# Point mutations in a minibinder against an Alistipes DUF3244 protein

The binder covered a surface made largely of β-strands on the DUF3244 domain-containing protein from Alistipes sp. That surface offered an exposed strand edge, a hydrophobic patch and a pair of acidic side chains.

Target sequence: MKKLFLFIVVLFLGNAYAQNGQVMHEIVMKHGLNPSFTRPIKPRSVKPVEAYINYDFEEIEVNFNDDLEKVVVVIQDQTGQEVCSYCCDTNSEPVVSLPLPISEGAYTLRVMGETYEGEGVFDL

Starting binder, 63 residues: SVVVLERVEVGDHVLVLYRYREGDNIRYLVYLKNRKTGAELHQYTDDERAAYRVYYRQLEKIQ

The binder's fourth strand paired with the target's strand edge through backbone hydrogen bonds, from binder E40, H42 and Y44 to target C87, S85 and V83, respectively. Binder A39, L41 and Q43 lay over the patch formed by target Y86 and P99. From the binder's helix, R57 reached target F57 and E58, and K61 formed a salt bridge with target E59.

All structures and statements about binding here came from computation, not experiment. Each variant was made from, and compared with, the best design so far, called the incumbent.

## L41→E

Binder L41, on the fourth strand, rested against target Y86 and P99. With glutamate there, the variant was far inferior by the score. The model could not place it reliably, probably because burying a carboxylate against nonpolar rings is costly.

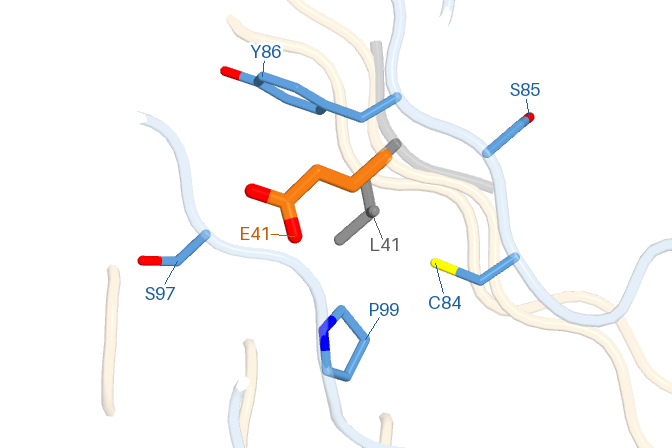
L41→E laid onto the incumbent's pose, with the old side chain gray, the new one orange, and target C84, S85, Y86, S97 and P99 blue. Only one of the repeated predictions is pictured each time, with dashes for its possible hydrogen bonds; a bond that most other predictions lack is treated as absent in the text.

## H42→Q

Binder H42 was paired through its backbone with target S85. The glutamine variant was predicted to bind more weakly. The backbone hydrogen bond survived, so the contacts did not explain the loss.

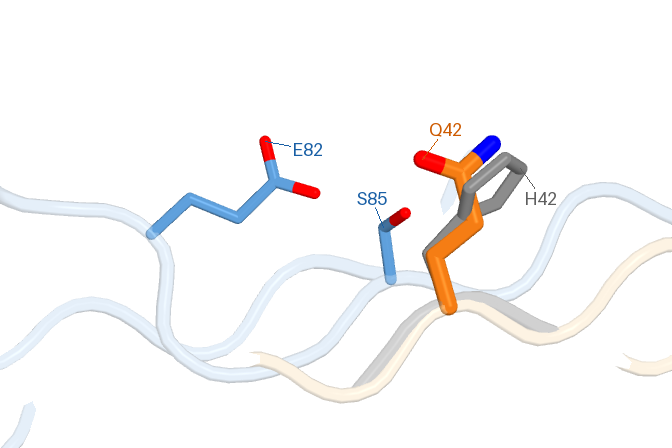
H42→Q beside target E82 and S85.

## R27→E

R27, on the binder's third strand, only grazed target Q81 and E82. Reversing its charge made the design far less likely to bind, by the model. No dependable binding arrangement emerged, and repulsion between the new glutamate and target E82 was a plausible cause.

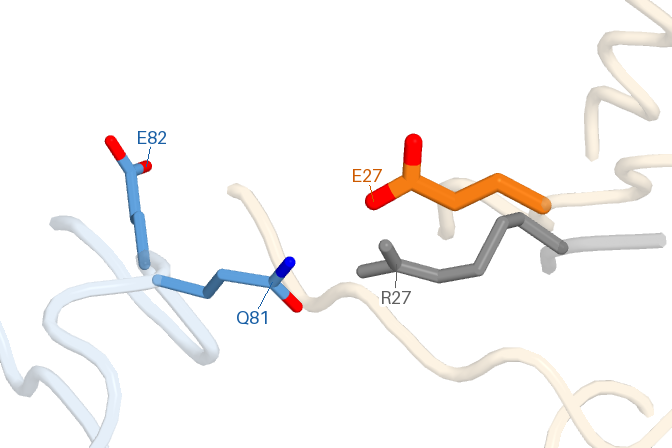
R27→E near target Q81 and E82.

## H42→W

Tryptophan replaced binder H42, the backbone partner of target S85. By the score, this variant was inferior. W42 kept the hydrogen bond and laid its ring against target S85 and C87, so added contact did not ensure improvement. Histidine's advantage over both replacements remained unexplained.

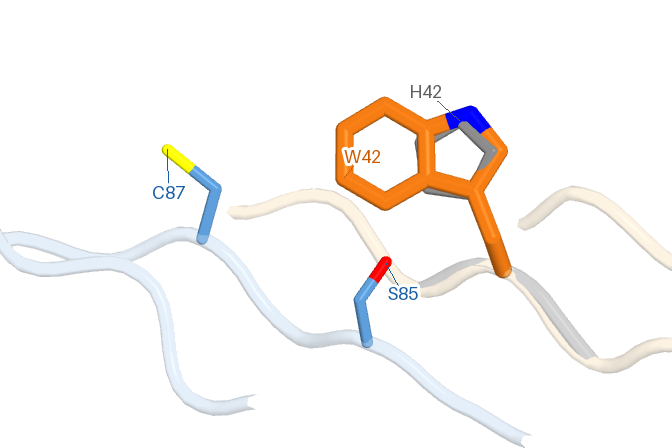
H42→W with target S85 and C87, the old binder laid onto the new pose.

## Y44→T

Binder Y44 leaned on target E82 and shared a backbone hydrogen bond with target V83. Predicted binding was much weaker with threonine. T44 retained the V83 bond and gained one to the E82 backbone, but lost the packing. A small polar group apparently could not replace the broad aromatic surface.

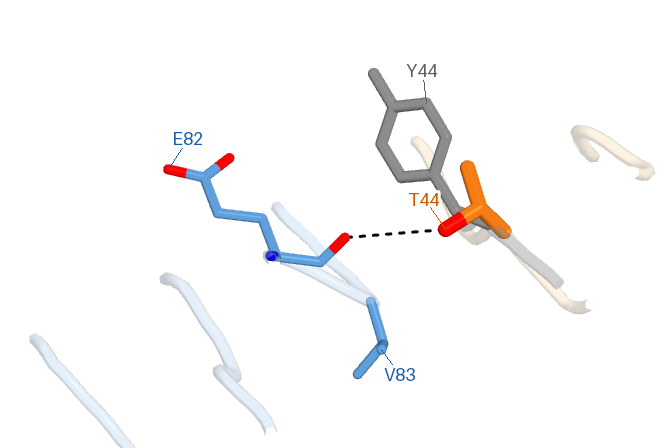
Y44→T next to target E82 and V83.

## R21→P

R21, on the binder's second strand, had no lasting contact with the target. The proline variant was superior by the score and became the incumbent. P21 also stayed off the target, but binder E22 gained a hydrogen bond to target Q81, while binder R27 settled against Q81 and bonded to the backbone of target E82. Proline restricts the backbone and may have helped position these residues.

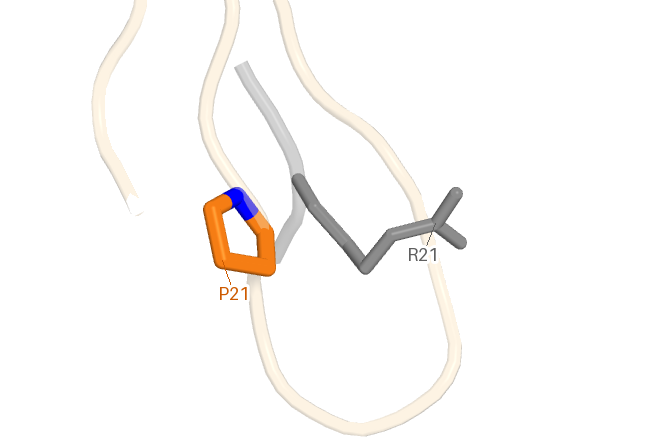
R21→P, with no target residue close enough to draw.

## Y52→R

Y52, in the binder's helix, made no persistent target contact. Arginine left predicted binding about the same and was not kept. R52 found no partner either. The new contacts of binder E22 and R27 disappeared, which cast doubt on their role in the preceding gain.

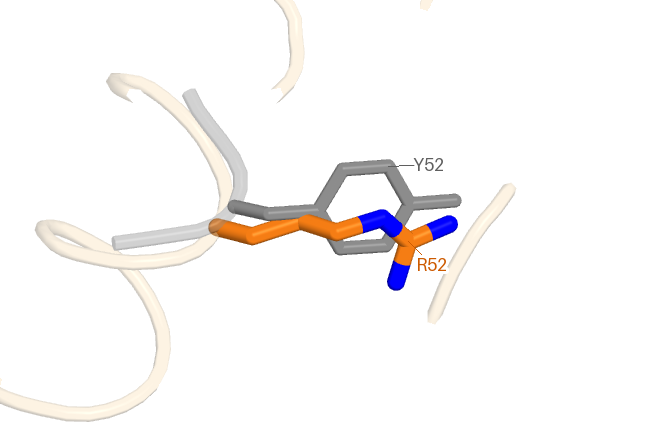
Y52→R, with no target residue within drawing distance.

## A39→L

Binder A39 set its methyl group against target Y86. The model rated the leucine variant far less likely to bind. It yielded no trustworthy complex, suggesting that the space beside Y86 was too tight for the larger side chain.

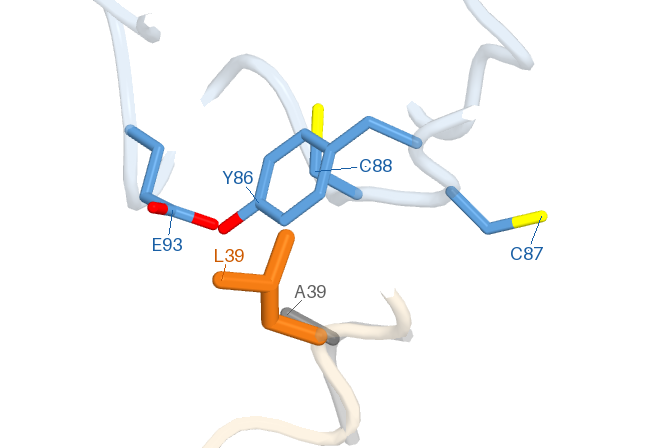
A39→L laid onto the incumbent's pose, among target Y86, C87, C88 and E93.

## Q43→E

Binder Q43 lay against target P99. Glutamate, similar in shape but charged, proved inferior by the score. The binder adopted a different pose, with E43 touching and hydrogen-bonding to target H25. A negative charge was probably unwelcome in the nonpolar surroundings of P99.

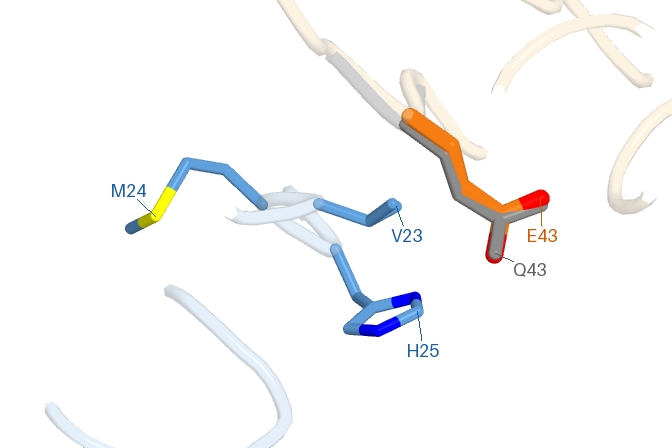
Q43→E with target V23, M24 and H25, the old binder laid onto the new pose.

## L41→W

In the incumbent, binder L41 contacted target Y86. The tryptophan variant was predicted to bind far more weakly. Its placement on the target was uncertain. Hydrophobicity alone seemed insufficient here, and the indole ring may have been too bulky to let the strands pair.

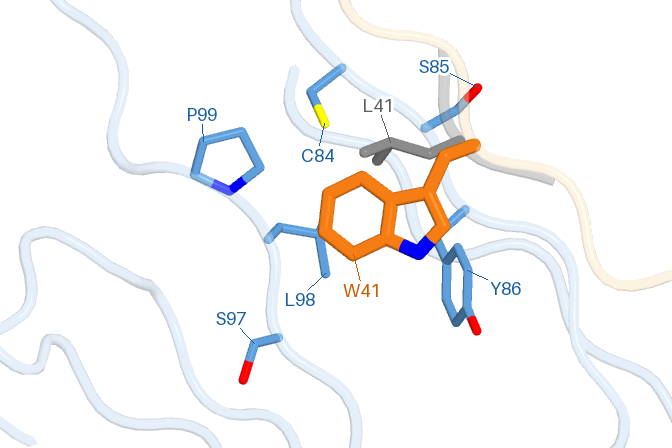
L41→W with target C84, S85, Y86, S97, L98 and P99.

## E22→R

Binder E22, on the second strand, hydrogen-bonded to target Q81. The arginine variant scored level with the incumbent and was set aside. R22 also bonded to Q81 and lay along it, consistent with an amide that can both donate and accept hydrogen bonds.

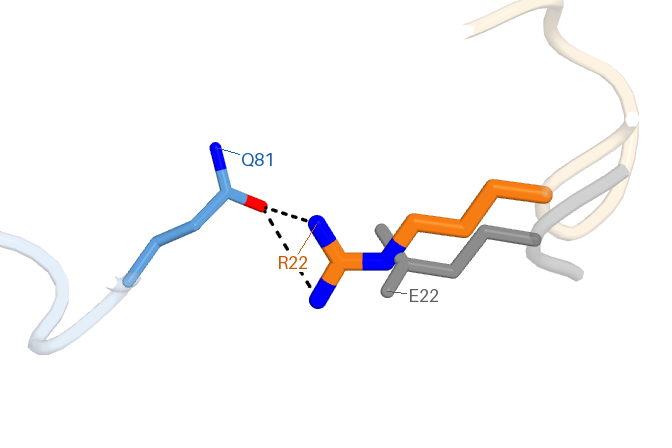
E22→R beside target Q81.

## E40→M

Binder E40 made a backbone hydrogen bond with target C87. With methionine, the design was about as likely to bind, by the model, and the incumbent stood. M40 preserved the bond and added side-chain contact with C87, so this position seemed to contribute mainly through its backbone.

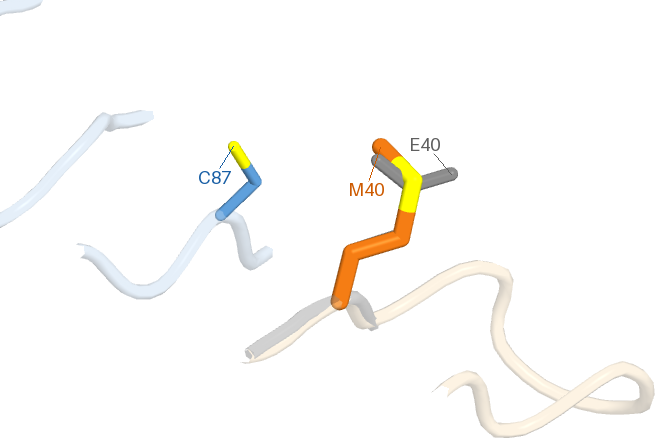
E40→M beside target C87.

## R27→T

In the incumbent, binder R27 rested on target Q81 and bonded to the backbone of target E82. Threonine weakened predicted binding. T27 made no regular target contact, and the bond from binder E22 to Q81 also vanished. Together with the larger penalty for glutamate, this suggested a preference for a long, positive side chain.

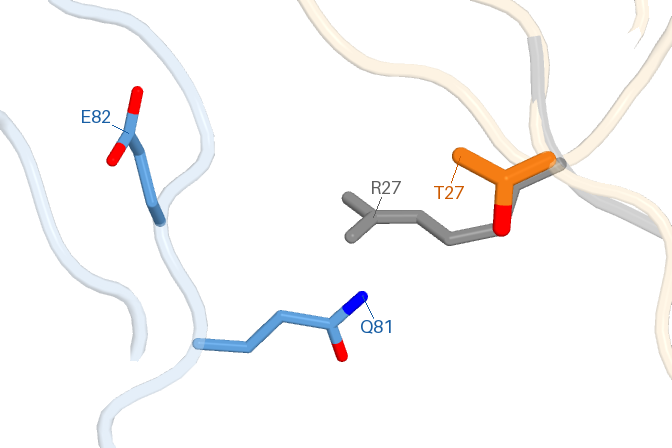
R27→T near target Q81 and E82.

## L41→I

Binder L41, in contact with target Y86, was exchanged for its isomer. The result was far inferior by the score, and the model found no convincing placement. Isoleucine branches closer to the backbone than leucine. With glutamate and tryptophan also disfavored, the site appeared to require leucine's shape as well as its nonpolar character.

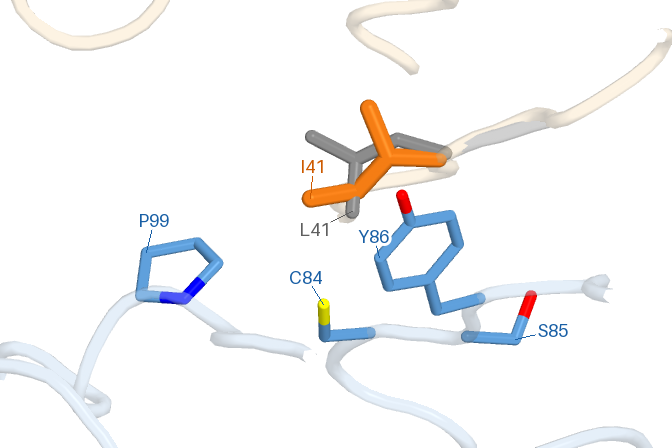
L41→I with target C84, S85, Y86 and P99.

## E22→D

Binder E22, hydrogen-bonded to target Q81, was shortened by one methylene. Predicted binding was essentially unchanged, so glutamate stayed. D22 merely brushed Q81, while binder R57 gained a bond to the backbone of target F57. The Q81 bond was perhaps dispensable, or its loss was offset.

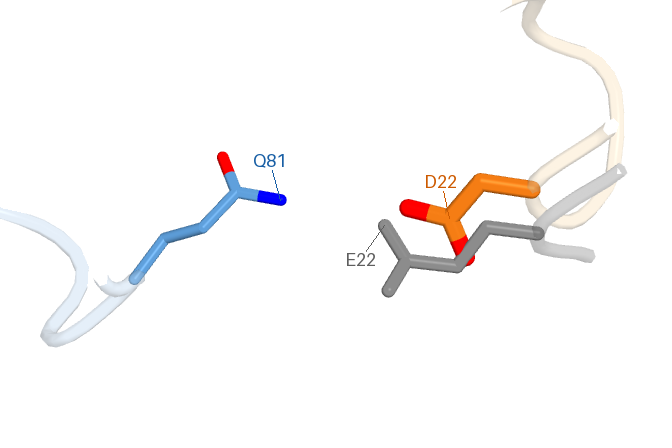
E22→D near target Q81.

## Q43→A

Binder Q43, which lay against target P99, was trimmed to alanine. This variant was predicted to bind far more tightly and became the incumbent, carrying R21→P with it.

A43 itself only skimmed target V83, C84 and P99. However, binder L41 regained contact with P99, and binder D47 and A50 met target I102, while binder E22 and R27 lost their contacts with target Q81 and E82. Removing a longer polar side chain probably let the strand and helix settle onto the hydrophobic surface, a reading that also fitted the penalty for glutamate.

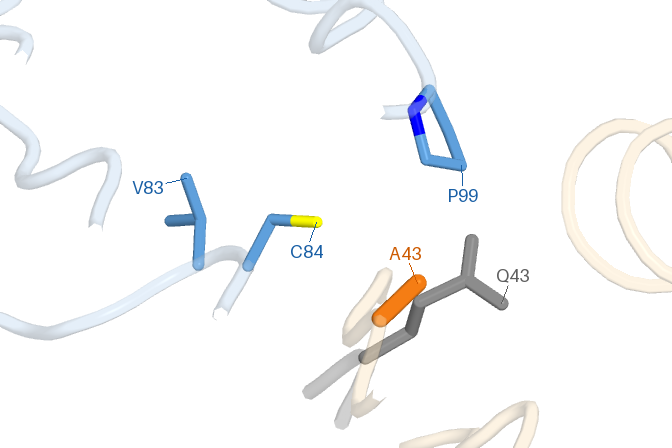
Q43→A among target V83, C84 and P99.

## G38→M

Binder G38, on the fourth strand, had no stable target contact. Methionine was comparable by the score and was not carried forward. M38 lightly touched target C87, and binder A39 gained contact with target C88. These additions may have been too peripheral to matter.

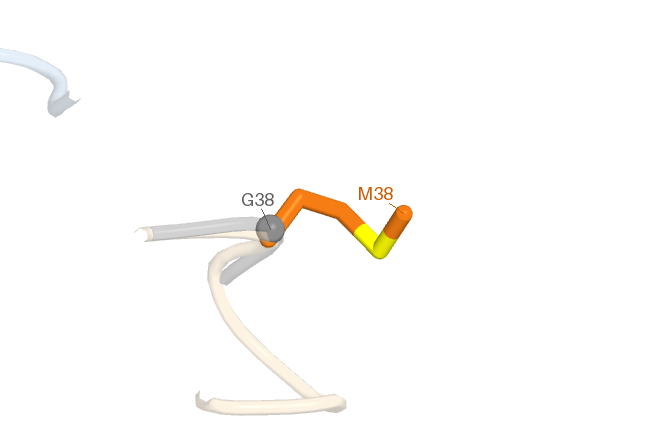
G38→M, with no target residue near enough to be shown.

## R53→K

In the incumbent's helix, R53 formed a salt bridge with target E58. The model judged the lysine variant about equally likely to bind, and arginine remained. K53 made the same bridge, suggesting that either positive group could serve.

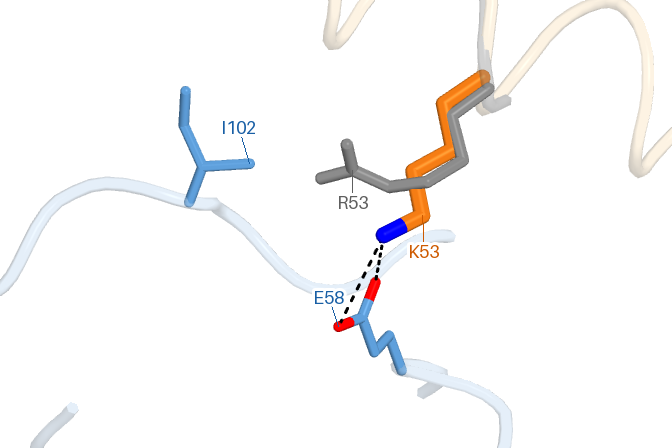
R53→K with target E58 and I102.

## V54→M

Binder V54, also in the helix, sat against target P99. Methionine made no appreciable difference to predicted binding and was not adopted. M54 reached both P99 and target I102, and binder A43 engaged P99 more fully, but binder D47 lost its contact with I102. The gains and the loss may have cancelled.

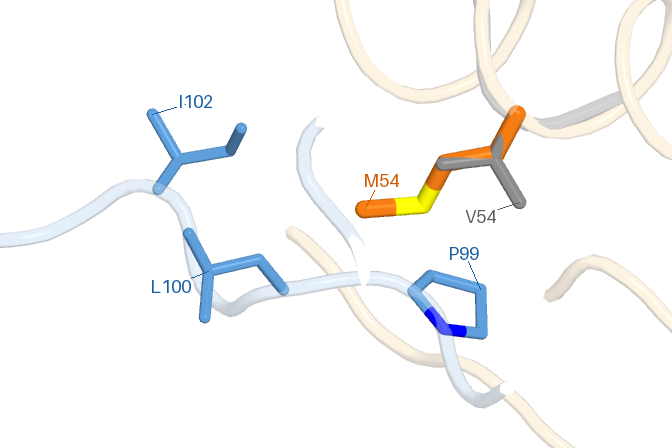
V54→M with target P99, L100 and I102.

## R21→P + Q43→A

The best design overall carried R21→P + Q43→A. It was far superior to the starting binder by the score, and its interface was predicted with confidence.

Final sequence: SVVVLERVEVGDHVLVLYRYPEGDNIRYLVYLKNRKTGAELHAYTDDERAAYRVYYRQLEKIQ

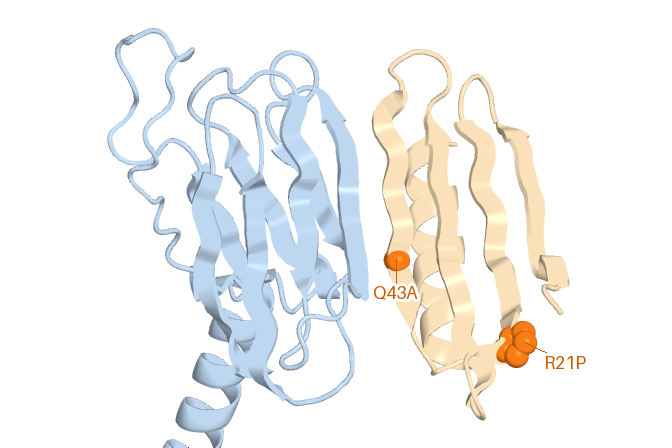
The whole final complex, with the target pale blue, the binder pale orange, and the side chains from R21→P + Q43→A as orange spheres.

## What the predictions favored

The predictions favored a binder strand paired with the target's edge, joining the backbones of binder positions 40, 42 and 44 to target C87, S85 and V83. Facing target Y86 and P99, they preferred closely fitted nonpolar side chains: alanine at 39, leucine at 41 and alanine at 43. Histidine at 42 and tyrosine at 44 outperformed the replacements tried.

Around that strand, binder D47, A50 and V54 covered target I102 and P99, while the positive R53, R57 and K61 met target E58 and E59, although most of these positions were never varied. Proline at binder position 21 helped without a direct contact, and arginine was preferred at 27 when tested before Q43→A. Binder positions 22, 38, 40, 52, 53 and 54 tolerated the mutations tried.

The changes to avoid, by the model, were negative charge at binder positions 27, 41 and 43, extra bulk at 39, a reshaped side chain at 41, and loss of the aromatic ring at 44. Overall, the predictions favored a snug fit along the paired strand over larger side chains that simply added contact.